# Editing a minibinder against glyoxalase

The target is glyoxalase: MKKLNWFNNVENRTHPWEGMGLTWLTTALNVPNVRAAVDFYTGAMGMVAIAELEGDDGEMMFARIRYRGTNFTINKEGWDSDLSGPQTSGSPTPFIFYMYVDDALALVDEMVQAGATVLNKPAEMFWGDLKARVKDPFGFIWDIAQKL

The starting binder is: GVFFTYDPATRTVIIDVNGNTTSPVPVTGEPNVATLTPGDVVDVISRWDGDHLDTYMKVHPADGSEPSNRRYRLRKLDPDDDR

Here is the predicted structure of the unmutated complex.
């Protein structure tokens, strides 16, 4: 059985794609309209699109979104895999993003103005976060948290 | 012109600009951003527009199937950017 040694060296290594803003673990979101999702995450949530790919007719097929040193990708359903996102399937995802921000109330307001739905209103949690739960227009669920 | 050769095993390209070639250049770590195979010929035009490296590609498949176009934009990362 082969043992993996990479954990012994991780803290002293840069990502092999230096300068690309990549993190060592990344979530890929599947949506029917990549441009619409990018506009929401960059516009309503203040994130940054650091890579975008358009196909033959100018349709956006892929994007990479950065938030404070982490990132995730947005992928056109049917392009790379048979996976669908929650907007298409109508089923909730088996995961929730937990995101720390400087002003949770302000971000929730921005997301709602852009079409998100509040699932749990902002409230102080027993562990010290002010937290709201919000479903974005593409069906992904975000806990928007602010350490008090 | 601009041409490049793609190596799918290493996910790198060699870019030829008017007979001057680069060392192998990583394709941006996105496993599905290019459907290139060995023997494909790609016409590439890249341009910095201040904040982005804007790349236009026309892929001529080795099997003779129809050429396709792609546009790949990479944002210049500022290490001091808190976003």
């Amino acid at each position: 059985m082969k043992k993996l040694n990479w954990f012994n060296n991780v803290e002293n290594r840069t990502h092999p794609w230096e300068g690309m803003g990549l993190t060592w673990l990344t979530t890929a979101l599947n949506v029917p309209n990549v441009r619409a999702a990018v506009d929401f995450y960059t516009g309503a949530m203040g994130m940054v699109a650091i890579a975008e790919l358009e196909g033959d007719d100018g349709e956006m097929m892929f994007a990479r979104i950065r938030y404070r040193g982490t990132n995730f990708t947005i992928n056109k359903e049917g392009w790379d895999s048979d996976l669908s996102g929650p907007q298409t399937s109508g089923s909730p995802t088996p995961f929730i993003f937990y995101m720390y921000v400087d002003d949770a109330l302000a971000l929730v307001d921005e997301m709602v103005q852009a079409g998100a739905t509040v699932l749990n209103k902002p409230a102080e949690m027993f562990w010290g976060d002010l937290k709201a739960r919000v479903k974005d227009p593409f069906g992904f669920i975000w806990d928007i948290a602010q350490k008090l | 012109g601009v041409f490049f050769t793609y190596d799918p095993a290493t996910r790198t390209v060699i870019i030829d600009v008017n007979g001057n070639t680069t060392s192998p250049v990583p394709v941006t770590g996105e496993p599905n951003v290019a459907t290139l195979t060995p023997g494909d010929v790609v016409d590439v035009i890249s341009r910095w527009d201040g904040d982005h490296l804007d790349t236009y590609m026309k892929v001529h498949p080795a099997d003779g199937s129809e050429p396709s176009n792609r546009r790949y934009r990479l944002r210049k990362l500022d290490p001091d950017d808190d976003r």

Every structure and outcome here is predicted, and none comes from a binding measurement.

## 1. What does P26M/Y72W/R73K do to the starting design?

Predicted binding stays about the same, so the starting design remains the baseline. Binder loop residue 26 moves from target Trp17 to Met20. On the binder's sixth strand, Trp72 keeps target Leu53 but trades Ala51 for Phe62, while Lys73 retains the backbone hydrogen bond to target Glu52 without the salt bridge.

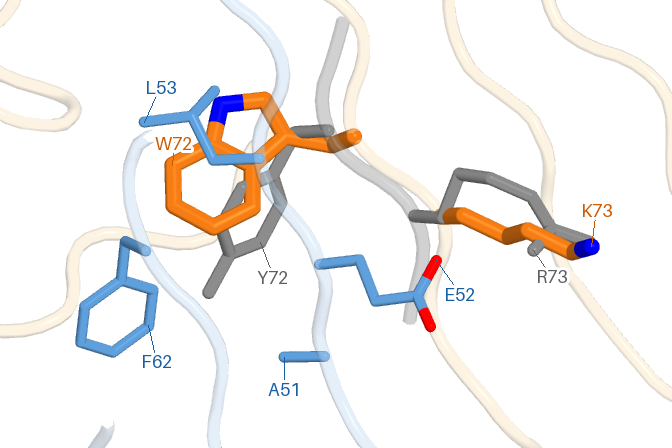
Y72W/R73K beside target Ala51, Glu52, Leu53 and Phe62, with old side chains gray, new ones orange and target residues blue. These views use one predicted model apiece and draw its polar contacts as dashes; the text counts only contacts that most of the models share.

## 2. How does R83K fare at the binder's tail?

It outperforms the start in silico and becomes the baseline. Arg83 rested against target Val48 and made a backbone hydrogen bond to Arg66, whereas Lys83 only grazes target Arg68. The benefit may arise elsewhere, since binder Arg70 now reaches target Leu53, and binder Leu77 settles against target Gly19 and Gly21.

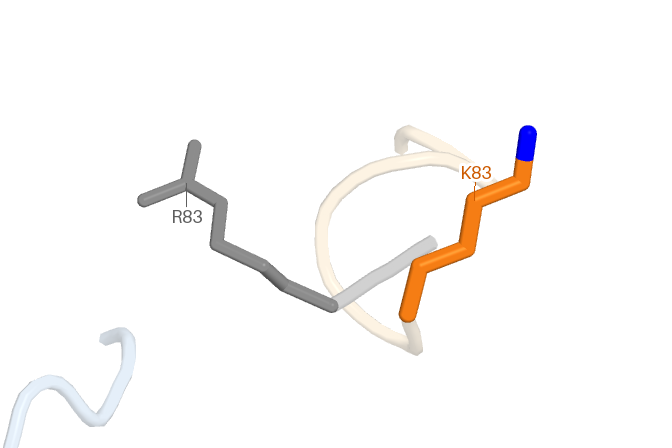
R83K, with the old binder laid onto the new pose.

## 3. What happens with R70K/Y72K/D82L?

Predicted binding is far weaker, and the baseline stays. The variant cannot be placed reliably on the target. Previously, binder Arg70 and Tyr72 both touched target Leu53, and binder Asp82 formed a salt bridge with target Arg66. Losing the aromatic ring or the negative charge could be costly, but the effects cannot be separated.

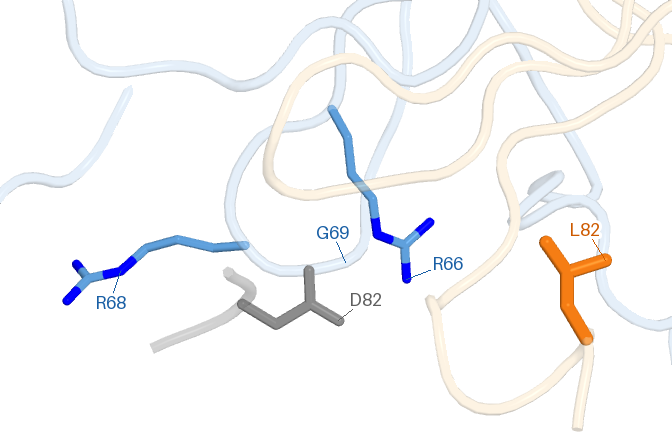
D82L laid onto the earlier pose, near target Arg66, Arg68 and Gly69.

## 4. What does R73K do alone?

The prediction hardly moves, and arginine stays. Lysine again gives up the salt bridge with target Glu52 while keeping the backbone hydrogen bond, which suggests that this charge pair adds little.

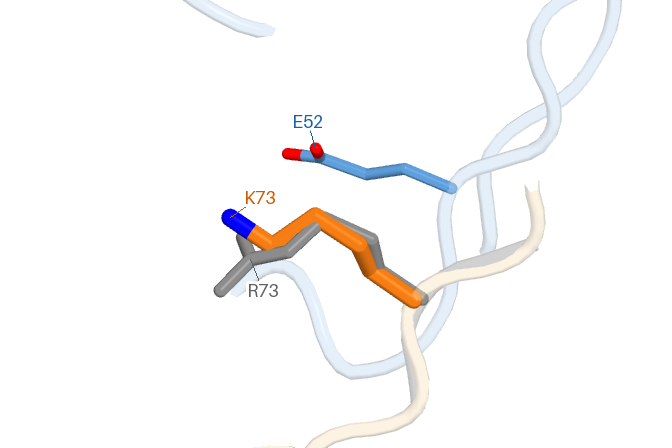
R73K beside target Glu52.

## 5. How does P38N/S68R/R71K compare?

It comes out ahead in the prediction, and all three edits enter the baseline. The contacts do not explain why. Binder residue 38 still has no steady partner, residue 68 still brushes target Asp56, and Lys71 holds target Glu54 much as arginine did. Binder Arg73 even loses its salt bridge with target Glu52.

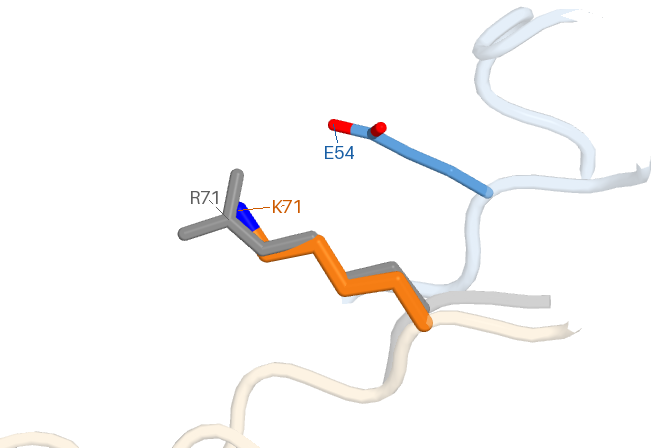
R71K beside target Glu54.

## 6. What follows from D81A?

This single edit is predicted to impair binding severely and is dropped. Asp81, in the binder's tail, lay against target Val48, but with alanine no reliable bound arrangement emerges. A lone methyl group may be too small to support the tail there.

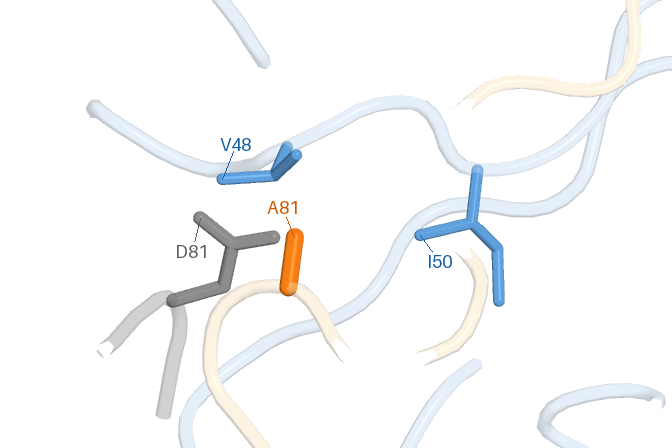
D81A near target Val48 and Ile50.

## 7. What does F4V do in the binder's first strand?

The variant is a better predicted binder and becomes the baseline. Either side chain only skims target Met20, but binder Val2 now meets target Leu53, and binder Thr5 meets target Trp17 and Met20. Removing the bulky ring may let the strand sit more favorably, although some contacts go, including binder Phe3 with target Leu22.

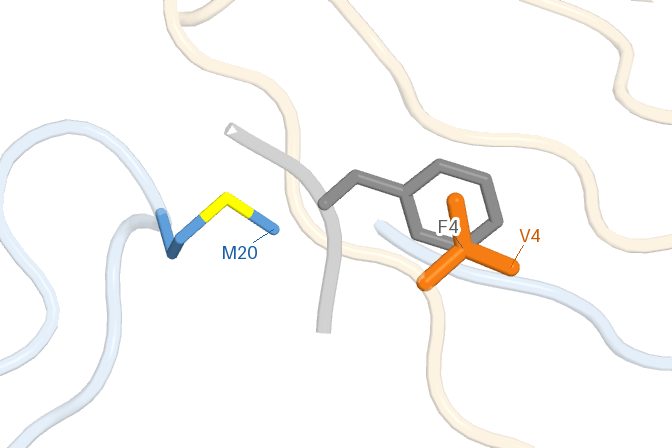
F4V beside target Met20.

## 8. Where does F3V/Y6V/R73K land?

It falls far behind in the prediction and is discarded. Binder Val3 loses the contact that phenylalanine made with target Trp17, while residue 6 still grazes target Met20 and Lys73 keeps its backbone bond to target Glu52. The lost aromatic contact is the visible change, but that does not establish it as the cause.

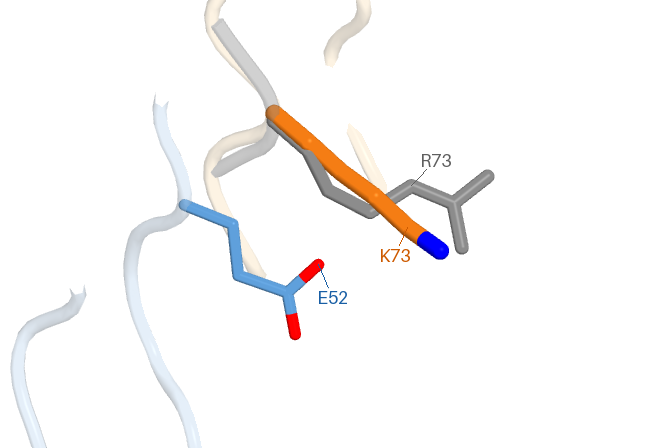
R73K next to target Glu52.

## 9. What is the effect of R75W?

Predicted binding is essentially unchanged, so Arg75 stays. Tryptophan leaves target Val48 and spreads along Ala49 to Glu52, preserving the backbone bond with target Ile50. Binder Leu77 meanwhile shifts from target Gly19 and Met20 to Ile50, perhaps offsetting any gain from the broad ring.

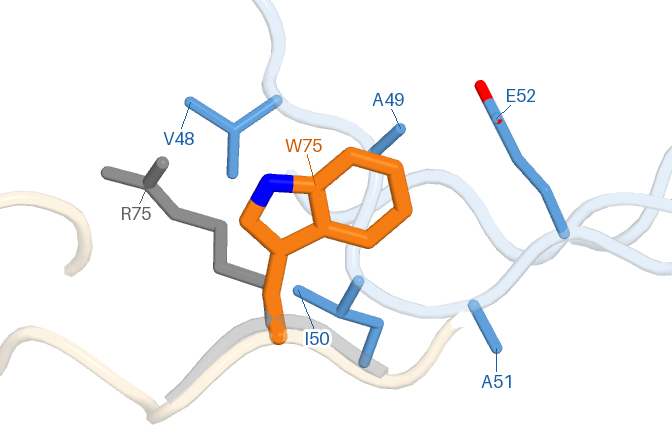
R75W along target Val48 to Glu52.

## 10. How does F3G/V4I/L77R perform?

It ties with the baseline in silico and is not kept. Binder Gly3 loses target Trp17, so that contact appears dispensable in this combination, and Ile4 still skims target Met20. Binder Arg77 exchanges leucine's contacts with target Met20 and Gly21 for a hydrogen bond to the Glu18 backbone, but sits near the like charge of target Arg66.

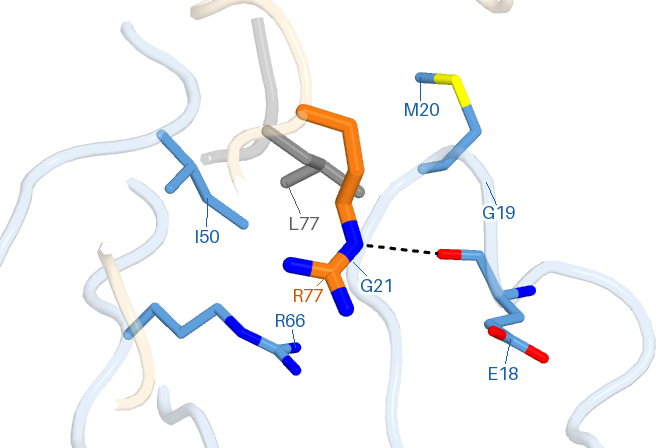
L77R among target Glu18 to Gly21, Ile50 and Arg66.

## 11. What does K83R change?

Predicted binding is weaker, and lysine stays. Arginine only brushes target Arg68 and Gly69, while binder Leu77 leaves target Gly19 and Gly21 for Ile50, and binder Asp81 loses target Val48. Together with trial 2, this suggests that the last residue influences how the preceding loop sits.

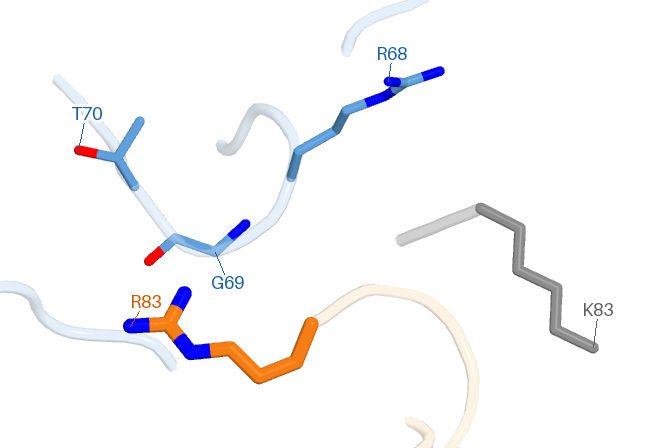
K83R near target Arg68, Gly69 and Thr70, with the old binder laid onto the new pose.

## 12. What comes of F3Y/R73G/R75L?

The variant is a far poorer predicted binder and is set aside. Binder residue 3 moves from target Trp17 to Phe62, and Leu75 keeps target Ile50 but loses Val48. The backbone bonds at binder positions 73 and 75 survive, though flexible glycine may destabilize the strand. No single edit can be assigned the blame.

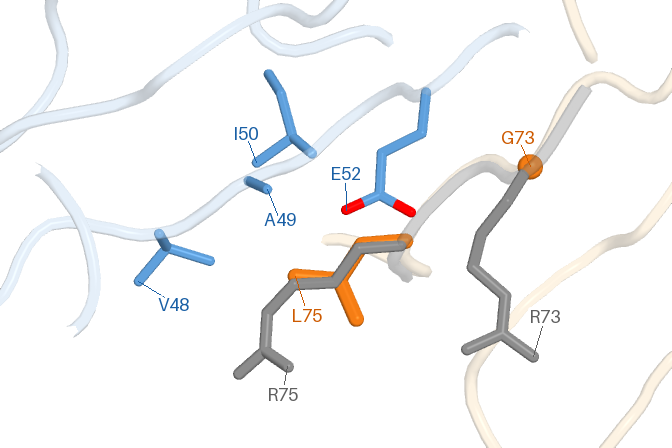
R73G/R75L beside target Val48, Ala49, Ile50 and Glu52.

## 13. How does V2I fare?

It makes no real difference to the prediction, and valine stays. Both branched, nonpolar side chains rest against target Leu53, and the extra carbon finds no new partner.

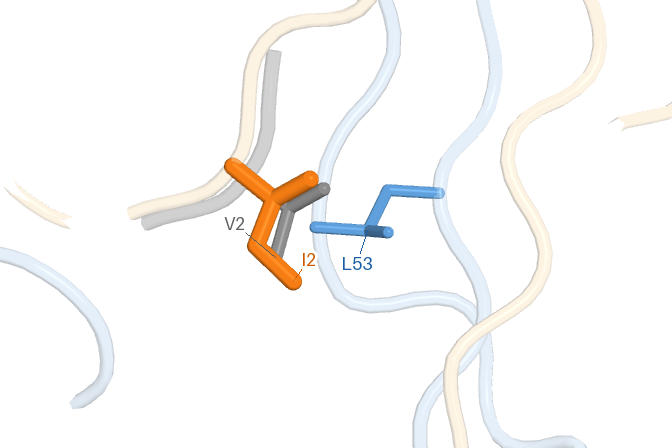
V2I beside target Leu53.

## 14. What happens with R68K/L74E/D81S?

It underperforms by a wide margin in silico, so the baseline holds. Binder Lys68 still grazes target Asp56, but Glu74 loses target Met20 and Ser81 loses target Val48. Binder Asp82 also gives up its bonds to target Arg66 and Gly69. A charge facing nonpolar methionine and a small residue in the tail could both contribute.

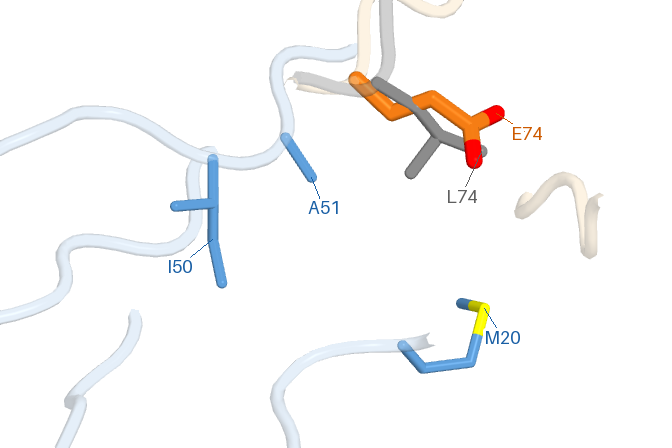
L74E near target Met20, Ile50 and Ala51.

## 15. How does N69R/R73Y/L74I compare?

The combination is predicted to impair binding and is dropped. Binder Arg69 keeps the backbone bonds to target Asp56, Ile74 keeps target Met20, and Tyr73 adds contact along target Ile50 to Glu52. Binder Leu77 loses target Met20, but the contacts otherwise offer little explanation.

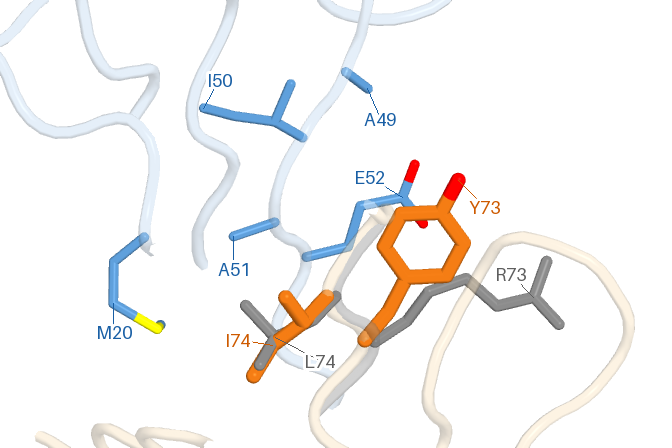
R73Y/L74I beside target Met20 and Ala49 to Glu52.

## 16. Where does Y72R/D81T/K83E land?

It comes out far behind in the prediction, and the baseline stands. Binder Glu83 gains a salt bridge and a backbone bond with target Arg68, but Arg72 trades target Ala51 for Phe62, and Thr81 has no steady partner. The new charge pair apparently cannot offset the other changes, which include binder Leu77 leaving target Gly19 and Gly21.

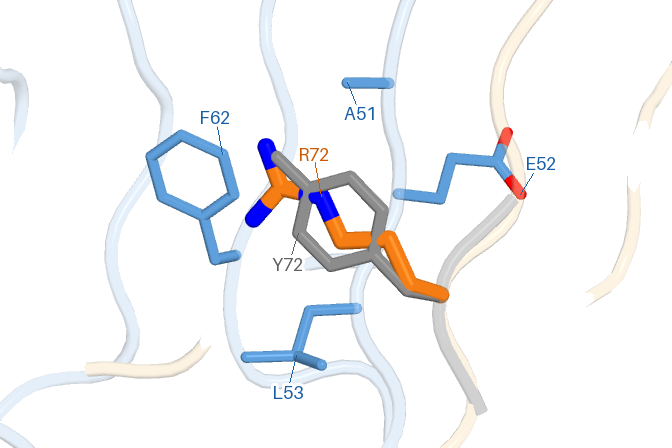
Y72R near target Ala51, Glu52, Leu53 and Phe62.

## 17. What is the effect of R70L?

Predicted binding stays level, and Arg70 remains. Leucine preserves the contact with target Leu53 but cannot form arginine's salt bridge with target Asp56. Binder Asn69 adds a hydrogen bond to that same aspartate, which may compensate.

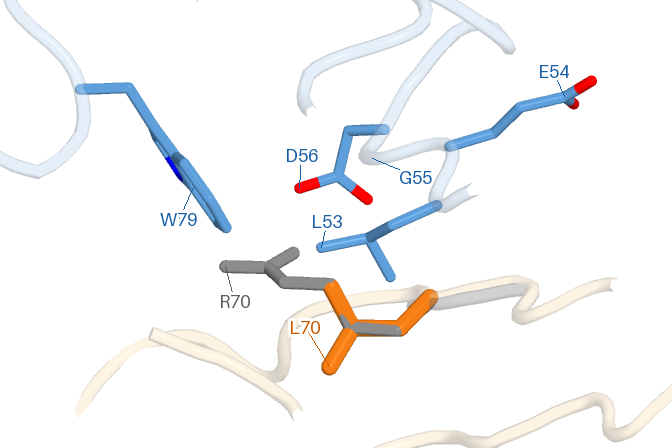
R70L near target Leu53 to Asp56 and Trp79.

## 18. How does Y72H/R73I/L77H perform?

Predicted binding is much weaker, and the edits are discarded. No dependable complex emerges. In the baseline, binder Tyr72 covers target Ala51 and Leu53, Arg73 pairs with the backbone of target Glu52, and Leu77 lies along target Gly19 to Gly21. Histidine may fit those largely nonpolar patches poorly, though none of the edits is tested alone.

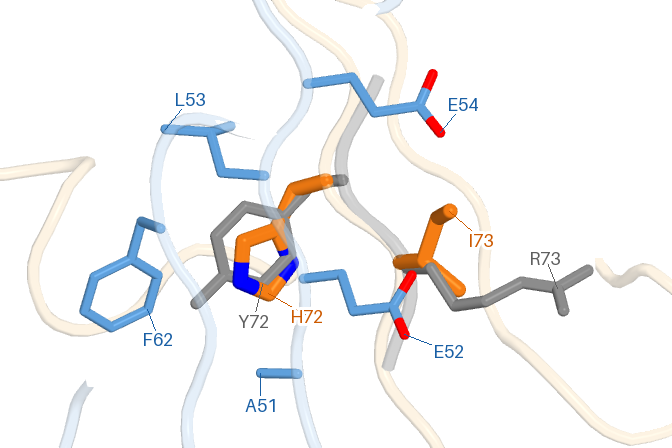
Y72H/R73I beside target Ala51 to Glu54 and Phe62.

## 19. What does D81I do?

The variant matches the baseline in silico, so aspartate stays. Binder Ile81 leans on target Arg66 instead of Val48. The negative charge therefore seems unnecessary, and the contrast with alanine suggests that having enough side chain to reach the target matters more.

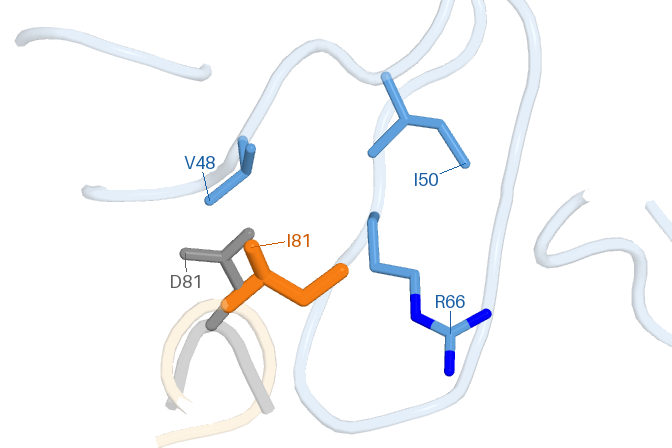
D81I near target Val48, Ile50 and Arg66.

## The best design and what this target wants

The best design carries F4V/P38N/S68R/R71K/R83K from trials 2, 5 and 7. It is a far better predicted binder than the start, with a confidently modelled interface.

Its sequence is: GVFVTYDPATRTVIIDVNGNTTSPVPVTGEPNVATLTNGDVVDVISRWDGDHLDTYMKVHPADGSEPRNRKYRLRKLDPDDDK

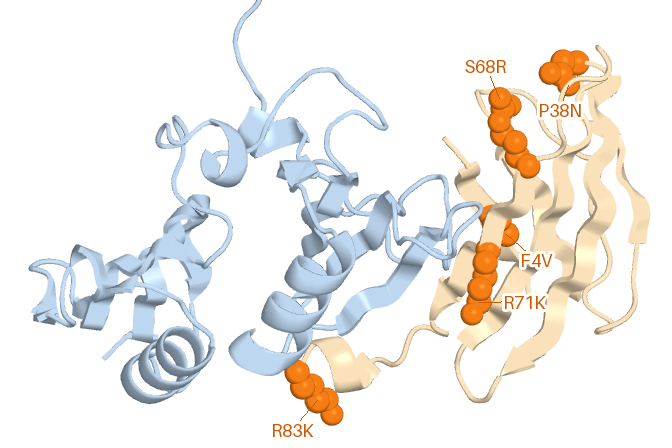
The final complex, with the target pale blue, the binder pale orange and side chains that differ from the start as orange spheres.

The predictions favor a binder strand paired with the target's backbone, in which binder residues 69, 71, 73 and 75 hydrogen-bond to target Asp56, Glu54, Glu52 and Ile50, respectively. These bonds survive many side-chain changes, and the salt bridges from binder positions 70 and 73 appear optional. The nonpolar surface alongside seems to suit an aromatic residue at binder position 72, over target Leu53, and leucine at 74, against target Met20.

In the binder's tail, the favored arrangement has Leu77 on target Gly19 to Gly21, aspartate or isoleucine at 81, Asp82 paired with target Arg66, and lysine rather than arginine at 83. In its first strand, valine is preferred to phenylalanine at 4, with Val2 and Thr5 reaching the target.

The clearest thing to avoid is alanine at binder position 81. Positive charge at 72, glycine at 73, negative charge at 74 and leucine at 82 also accompany large predicted losses, though each appears only alongside other edits.